Side-chain changes in a minibinder for SPEC 2D

The target is the calcium-binding protein SPEC 2D from Strongylocentrotus purpuratus.

Here is its sequence: MAANLLFSEDQIKEYKTKFDAFDRNNDGNFPTMFLGNAMKSVGHVLTAAELENSRRVRKGTTTFPQFLAMILDKKCRKVFKAMDKDDKDKLLSADEVRQAMLSFDRQITEDKIKEMIEKADFPNDGKCSLEEFVKMVMNFC

And here is the 90-residue minibinder we start from: SAVAEEIRRRFRDYIAHAKELAKEGGMSPEDMILWAMADLVKRGFTPEQILAAARPVIREIFGPEALRRDGPRAYRRLKVFRRRRQEAAQ

The predicted pose of the binder on its target:
């Protein structure tokens, strides 16, 4: 899936190795009840609420594209918070969003970032909330 | 029985694998037991067959407290897992 546009080849290989350890029978998925353990193996600790929501959405199994999407979601939230230097209004300007996108390990082109921002059409005078940022990135991938 | 021996063999194998995962992913005895049981459900064994066959292995590997506490907790989660897997297939 398109999540690999923001991860390096080495990262994808590492994530696949961890995924395959949980998908021991090579079914293409693992039981979502182990999502917390799988995410922890790649450096992300999920809350009980996040686990419950994932269980509801994924219907008991997690595929590799879904696993990558969870990892990307977590990385997006970290990047947004690192860019939100004002902290006053919890919003990023279009330029801050652009800088955030350029900070991912596997960068996309400036032209593509511009297209994504225009398509997202952020409602707060062109400023972007955390959830809007995550949605923009997930819709791209 | 041959069925019980097959269950025990697979259960041991999955516990060994789960211990490797625990180095990074943090698996409790309950998680490891559940991990092993979940594969056996996929292979067509019932939760009752699995727990009955696995009781001596759970005691051997994790001790009698795990048999009293973690085994029953994993069993309850396994039944929820089995129901959800069946619902997803419909």
């Amino acid at each position: 899936m398109a999540a690999n546009l923001l991860f390096s080849e080495d990262q994808i290989k590492e994530y696949k190795t961890k995924f395959d350890a949980f998908d021991r029978n090579n079914d293409g998925n693992f039981p979502t009840m182990f999502l917390g353990n799988a995410m922890k193996s790649v450096g992300h600790v999920l809350t009980a609420a996040e686990l419950e929501n994932s269980r509801r959405v994924r219907k008991g199994t997690t595929t590799f594209p879904q696993f990558l999407a969870m990892i990307l979601d977590k990385k997006c939230r970290k990047v947004f918070k690192a860019m939100d230097k004002d902290d006053k209004d919890k919003l990023l300007s279009a330029d801050e969003v652009r800088q955030a996108m350029l900070s991912f390990d596997r960068q996309i082109t400036e032209d593509k970032i511009k297209e994504m921002i225009e398509k997202a059409d952020f409602p707060n005078d062109g400023k972007c909330s955390l959830e809007e940022f995550v949605k923009m990135v997930m819709n791209f991938c | 029985s041959a069925v019980a021996e097959e269950i025990r063999r697979r259960f041991r194998d999955y516990i060994a694998h789960a211990k490797e995962l625990a180095k990074e992913g943090g698996m409790s005895p309950e998680d490891m037991i559940l991990w092993a049981m979940a594969d056996l459900v996929k292979r067509g064994f019932t939760p009752e067959q699995i727990l009955a066959a696995a009781r001596p292995v759970i005691r051997e590997i994790f001790g009698p407290e795990a048999l009293r506490r973690d085994g029953p907790r994993a069993y309850r989660r396994l039944k929820v897992f089995r129901r959800r897997r069946q619902e997803a297939a419909q």

Every structure and binding outcome here comes from computed models of the complex, and none is measured.

1. We begin with His17Asp, in the binder's first helix. The starting design, our parent for now, has no reliable placement on the target, so we cannot say what His17 touches. Following this mutation, the binder is predicted to hold the target about as tightly as the parent does. The new aspartate forms a salt bridge with target Arg24, but one charge pair is apparently too little to matter.

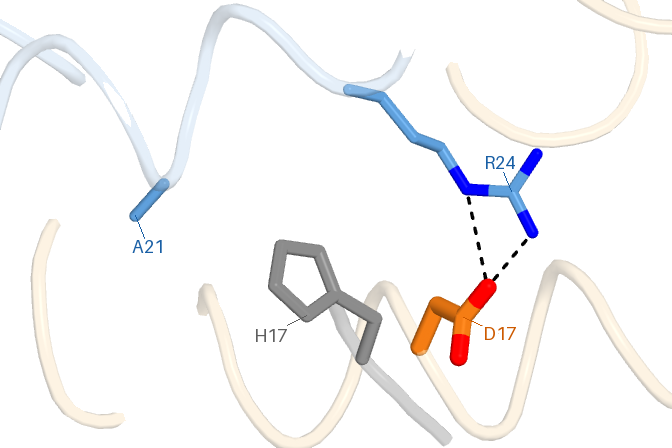
His17Asp is shown with target Ala21 and Arg24, with the old side chain in gray, the new one in orange and the target's residues in blue. The close-ups each come from a single predicted structure, whose polar contacts are dashed; the text follows the consensus of the predictions, so the two can differ.

2. Further along that helix, Glu24Asn replaces an acid that has no assignable partner with a shorter, neutral amide. In this variant, the modelled association with the target is about as strong as in the parent. The binder's position remains uncertain, so there are no contacts to interpret.

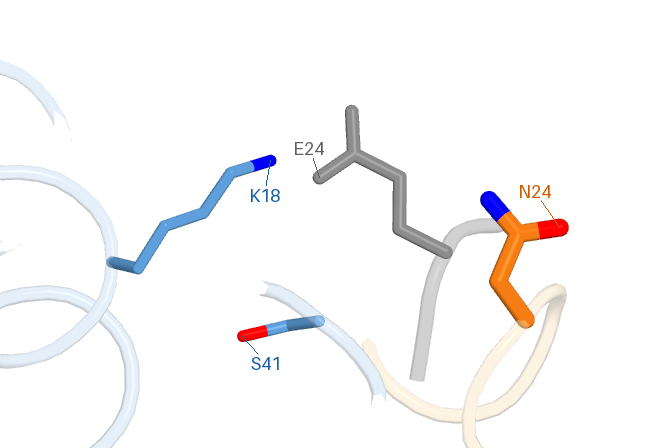
Glu24Asn is shown with target Lys18 and Ser41.

3. His17Ile puts a branched hydrocarbon in place of the histidine, whose contacts are unknown. When we assess binding, this variant is predicted to bind less strongly than the parent. It has no dependable docking either. Isoleucine branches close to the backbone and cannot form side-chain hydrogen bonds, and either feature might be unwelcome here.

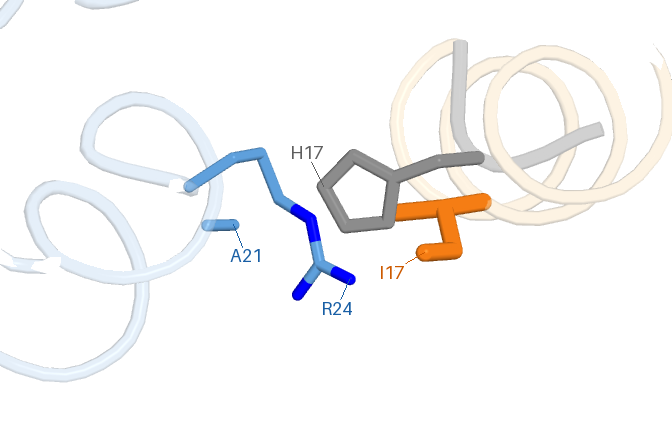
His17Ile appears with target Ala21 and Arg24.

4. Now take Met27Asn, in the loop after the first helix, where the methionine has no defined partners. In this variant, the computed interaction with the target is weakened. The model still cannot place the binder, so it is only a guess that the flexible, nonpolar side chain is missed.

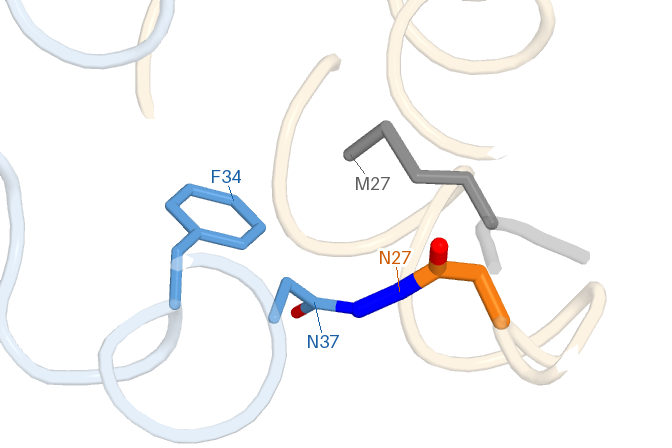
Met27Asn is drawn with target Phe34 and Asn37.

5. His17Asn keeps binder position 17 polar but removes the ring, again with no known contacts to lose. Next to the parent, this variant is predicted to bind worse. No clear binding arrangement emerges, and contacts cannot tell us why asparagine fares worse than the similarly sized aspartate.

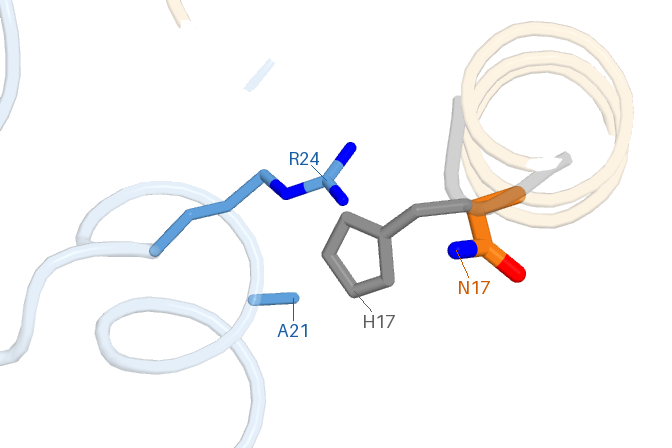
His17Asn is shown with target Ala21 and Arg24.

6. In the second helix, Ala38Arg turns a small residue with no established contacts into a long, positively charged one. Following this mutation, the binder is expected to hold the target less tightly. Its placement stays unresolved, and we cannot separate the effect of bulk from that of charge.

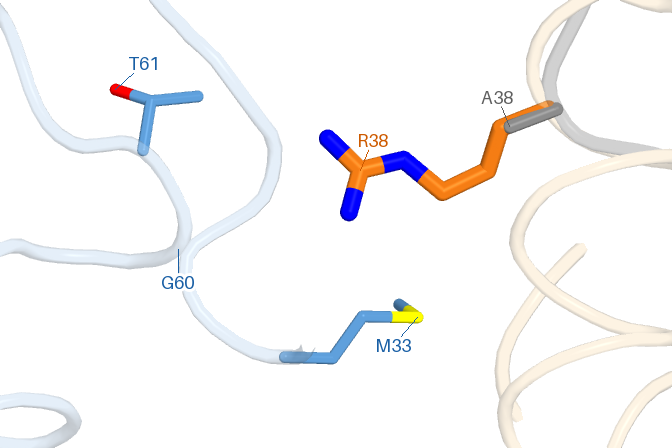
Ala38Arg is shown with target Met33, Gly60 and Thr61, with the old binder laid onto the new pose.

7. Back in the loop, Met27Tyr swaps the methionine, its partners still unknown, for an aromatic ring. In this variant, the predicted association is weaker than in the parent. There is no trustworthy interface to inspect. Since both a small amide and a large ring do worse, methionine's slim, flexible shape may suit this spot.

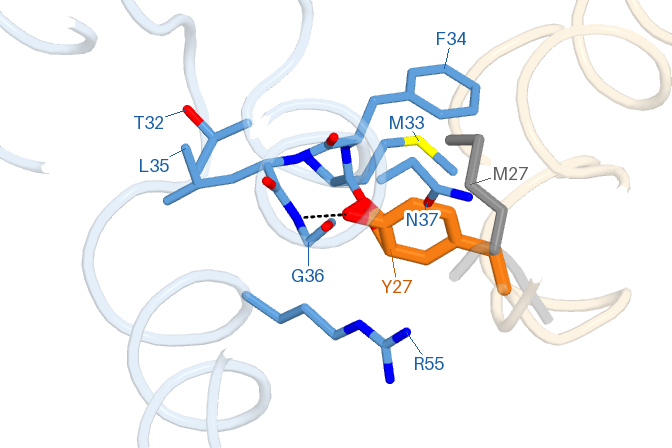
Met27Tyr is shown with target residues including Met33, Phe34, Asn37 and Arg55, with the old binder laid onto the new pose.

8. Trp35Arg exchanges a large aromatic residue of the second helix, whose contacts we cannot assign, for a charged one. Assessed for binding, the variant is expected to bind less strongly than the parent. It finds no settled position. Losing a broad surface that packs well against other residues is a plausible cost.

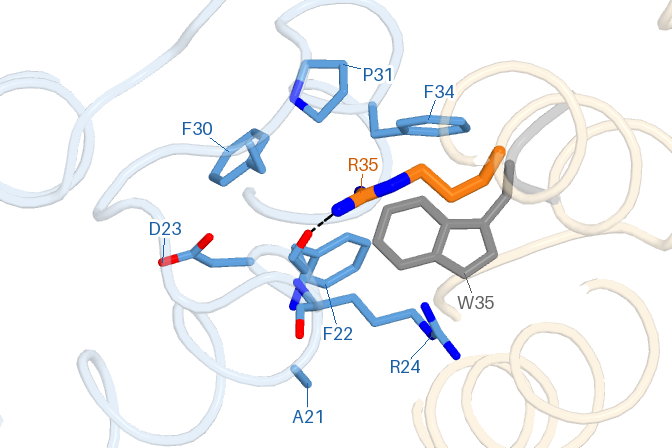
Trp35Arg appears with target residues including Phe22, Arg24, Pro31 and Phe34.

9. His17Ala trims the histidine, still without a defined partner, to a methyl group. In this variant, the modelled interaction is roughly preserved. The docking remains uncertain, but the ring seems dispensable in this parent. Alanine favors helices more than isoleucine or asparagine does, though that would not explain why aspartate is tolerated too.

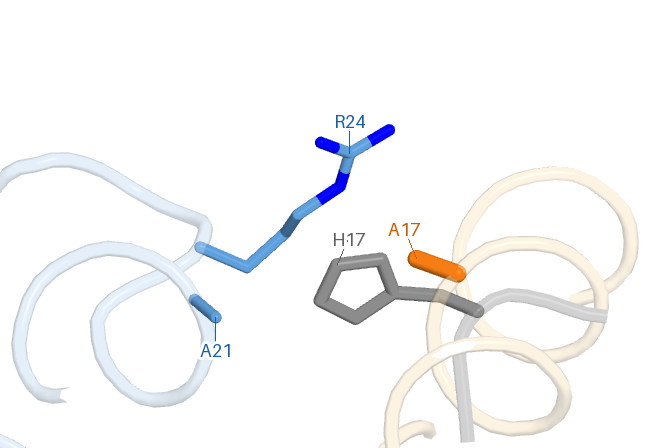
His17Ala is drawn with target Ala21 and Arg24.

10. Glu24Asp keeps the negative charge and shortens the side chain by one carbon, at a position where the parent gives us no contacts to read. Next to the parent, this variant is predicted to bind about equally well. The aspartate makes a salt bridge with target Lys18 and rests against target Ser41. That pairing brings no clear gain, and the starting design remains the parent.

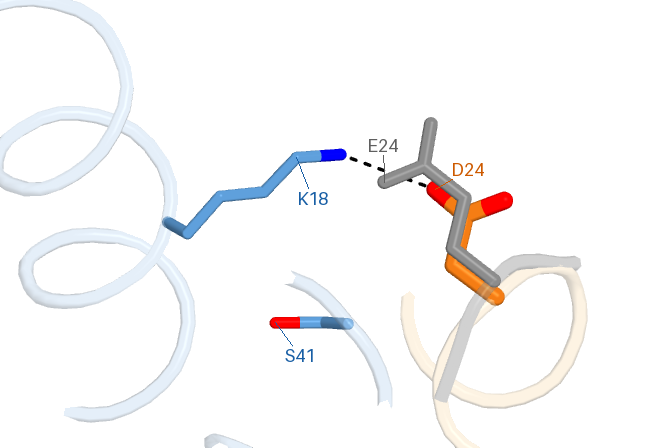
Glu24Asp is shown with target Lys18 and Ser41.

11. Gly25Ala adds a methyl group near the end of the first helix, where the glycine has no identifiable partner. Following this mutation, the binder is predicted to hold the target far more tightly. It now has a defined position, with Ala25 lying against target Asn37 and hydrogen-bonding to it through its own backbone. Alanine favors a helix much more than glycine does, so it probably steadies this turn while adding a little packing surface. We carry Gly25Ala forward, and this variant becomes the parent.

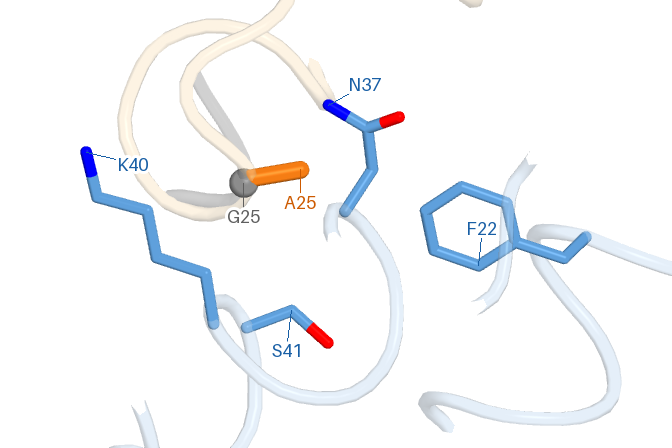
Gly25Ala appears with target Phe22, Asn37, Lys40 and Ser41.

12. Asp31Leu, in the second helix, replaces an acid that only grazes target Phe34 and Asn37. In this variant, the computed association is far weaker than in the parent. Leucine brushes the same two residues, so the contacts do not explain the loss. Perhaps the aspartate helps the binder itself, since a negative charge near the start of a helix is often stabilizing.

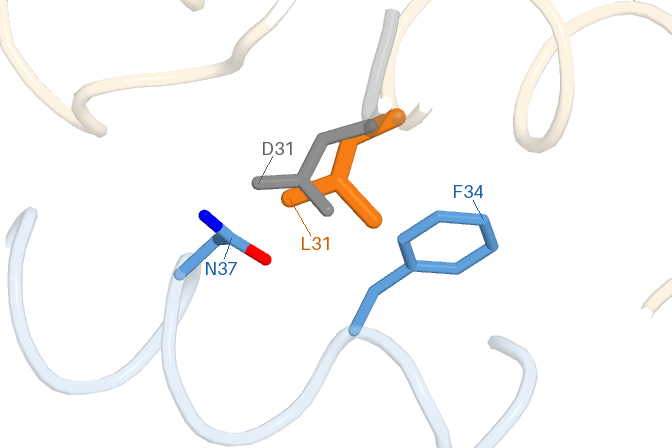
Asp31Leu is drawn with target Phe34 and Asn37.

13. We see Glu24Asn again, now in a parent where the glutamate forms a salt bridge with target Lys18 and leans on target Ser41. When binding is assessed, the variant is predicted to bind far less strongly. Asparagine hardly reaches target Lys18, Lys40 and Ser41, and a new hydrogen bond from binder Asp31 to target Asn37 does not compensate. The charge pair probably matters once the binder is seated, which would explain why the same mutation makes little difference in the starting design.

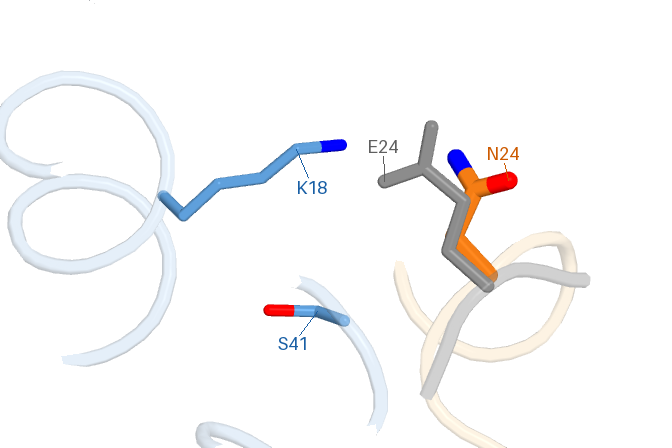
Glu24Asn appears with target Lys18 and Ser41.

14. Tyr14Asp, in the first helix, removes a tyrosine that lies against target Arg24 and hydrogen-bonds to target Asn25. In this variant, the predicted interaction is about preserved. Asp14 forms a salt bridge with target Arg24, while binder Asp13 loses its own bridge to that arginine and binder Asp31 gains a hydrogen bond to target Asn37. The gains and losses seem to cancel, and the parent keeps its tyrosine.

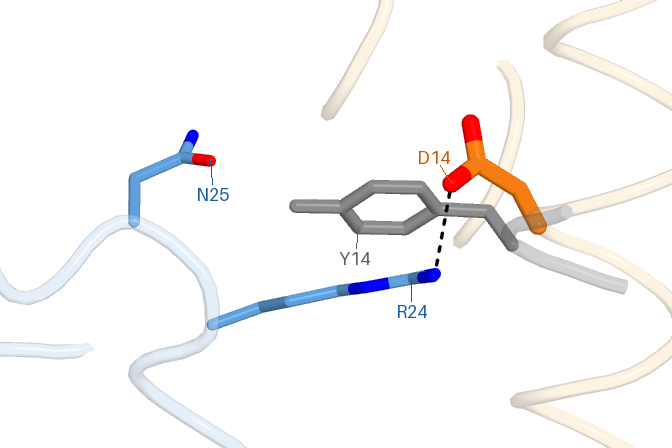
Tyr14Asp is shown with target Arg24 and Asn25.

15. Leu21Arg puts a charge in the first helix, where the leucine nestles against target Ala21 and Phe22. Next to the parent, this variant is expected to bind far worse. The model can no longer place the binder reliably. Those two target side chains are nonpolar and offer nothing to offset a buried charge, which is the likely problem.

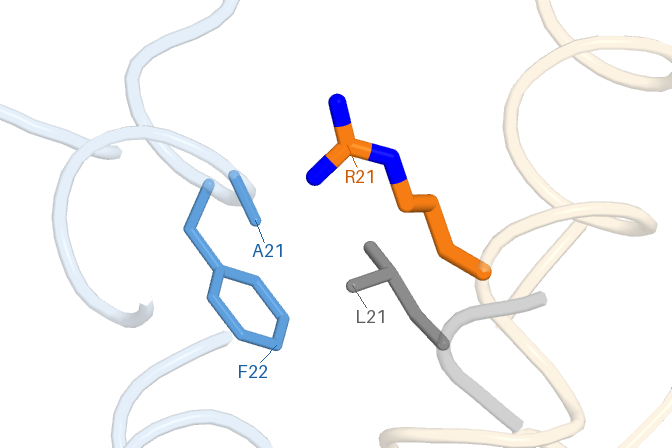
Leu21Arg is drawn with target Ala21 and Phe22.

16. Leu34Lys changes a second-helix leucine that sits against target Met33 and Phe34. Following this mutation, the binder is predicted to hold the target far less tightly. Here too the defined docking disappears. Lysine has a long hydrocarbon stem, but its charged tip needs water or a polar partner, and this greasy patch probably denies it both.

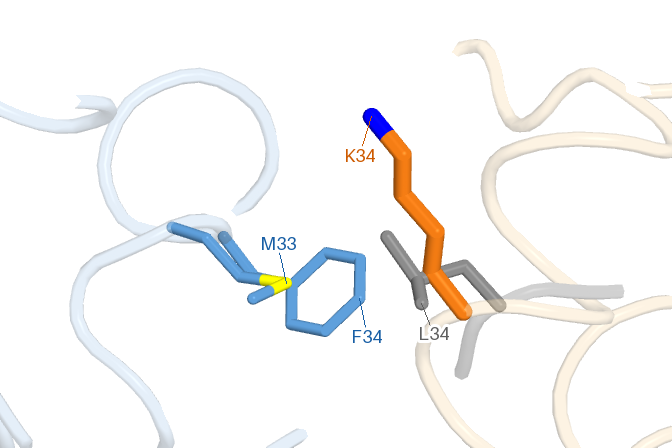
Leu34Lys appears with target Met33 and Phe34.

17. We return to His17Asp, with the histidine now lying against target Arg24 and hydrogen-bonding to it. In this variant, the modelled association is weaker than in the parent. Asp17 stays against that arginine and forms a salt bridge with it, and binder Asp39 gains one as well. Meanwhile binder Asp13 loses its bridge to the arginine, and binder Tyr14 and Asp39 both lose hydrogen bonds to target Asn25. The added acid seems to disturb a polar network, a cost it may escape in the poorly seated starting design.

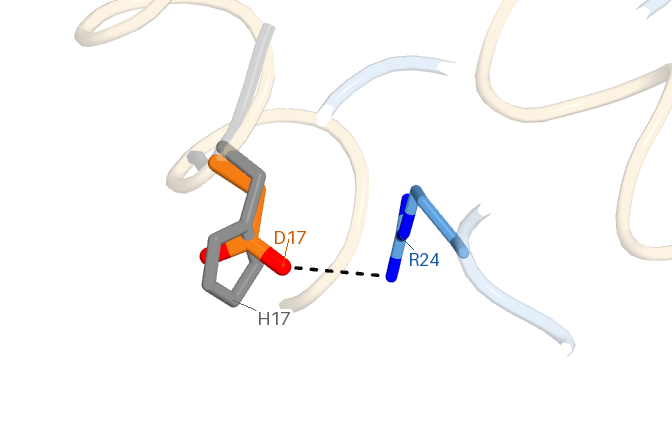
His17Asp is shown with target Arg24.

18. Asp39Met, in the second helix, replaces an acid that hydrogen-bonds to target Asn25 with a longer, nonpolar side chain. Assessed for binding, this variant is predicted to bind more strongly than the parent. Met39 hydrogen-bonds to target Asn25 through its own backbone and settles against target Asn25 and Pro31. Binder Trp35 gains a hydrogen bond to the backbone of target Phe22, and binder Lys42 gains them to the backbone and side chain of target Asn29. Target Arg24 loses its salt bridge with binder Asp13 and its hydrogen bond with binder His17. A closer fit of the second helix against the target's loop probably outweighs those losses. We carry Asp39Met forward into the new parent.

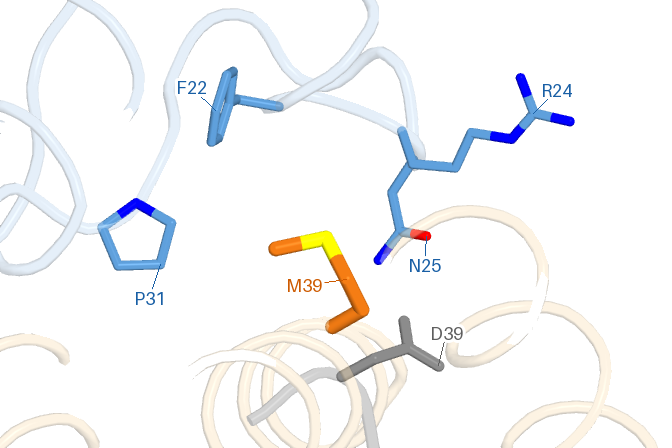
Asp39Met is drawn with target Phe22, Arg24, Asn25 and Pro31.

19. Ala25Gln lengthens the binder residue that touches target Asn37 and hydrogen-bonds to it through the backbone. In this variant, the computed interaction is essentially preserved. Glutamine rests against target Asn37 and Ser41, but the backbone hydrogen bond is gone, and binder Leu21 loses contact with target Ala21. Glutamine also suits a helix, which fits the idea that backbone preference matters more here than small size. The parent keeps its alanine.

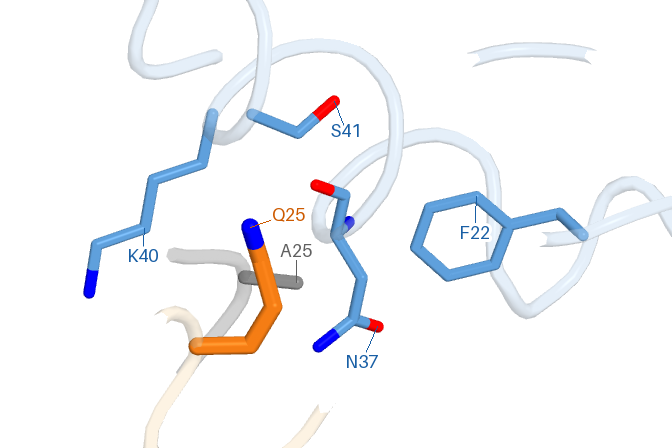
Ala25Gln appears with target Phe22, Asn37, Lys40 and Ser41.

The best design of the series carries Gly25Ala and Asp39Met. Its interface is modelled with confidence, and it is predicted to bind far better than the starting design.

Here is its sequence: SAVAEEIRRRFRDYIAHAKELAKEAGMSPEDMILWAMAMLVKRGFTPEQILAAARPVIREIFGPEALRRDGPRAYRRLKVFRRRRQEAAQ

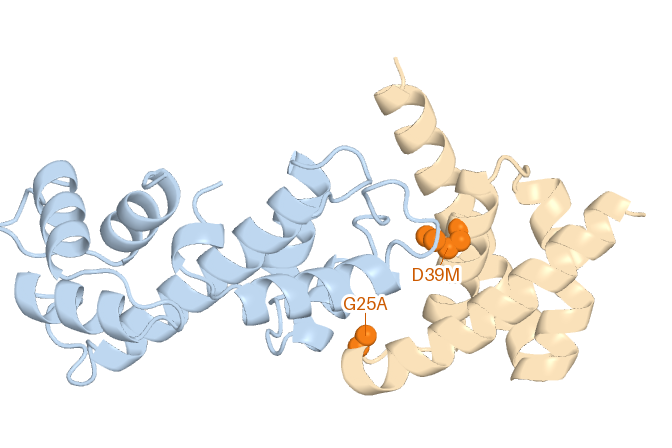
The whole final complex shows the target in pale blue and the binder in pale orange, with the side chains of binder Ala25 and Met39 as orange spheres.

So what does this target want from a binder? The predictions favor a nonpolar center. Binder Leu21 meets target Ala21 and Phe22, binder Leu34 meets target Met33 and Phe34, and binder Trp35 spans target Phe22, Arg24 and Phe34. Binder Met27 adds a flexible side chain against target Phe34 and Asn37, and at binder position 39, methionine is preferred to aspartate beside target Pro31. At binder position 25, the models favor a helix-forming residue, with alanine and glutamine about equal.

Around that center, they favor well-matched polar groups, most clearly the binder's Glu24 facing target Lys18. Binder Tyr14 and His17 both lie against target Arg24, and once the binder is seated, aspartate is tolerated at position 14 but disfavored at 17. Binder Lys42 pairs with target Asp23 and Asp27, and binder Phe81 covers target Pro31 and Met33, although no variant tests either position.

The predictions argue against positive charges at binder positions 21, 34, 35 and 38, glycine at 25, asparagine at 24, and asparagine or tyrosine at 27. The evidence at 27, 35 and 38 is less secure, because it comes from complexes with uncertain docking. They also favor keeping binder Asp31 over leucine, even though it scarcely meets the target.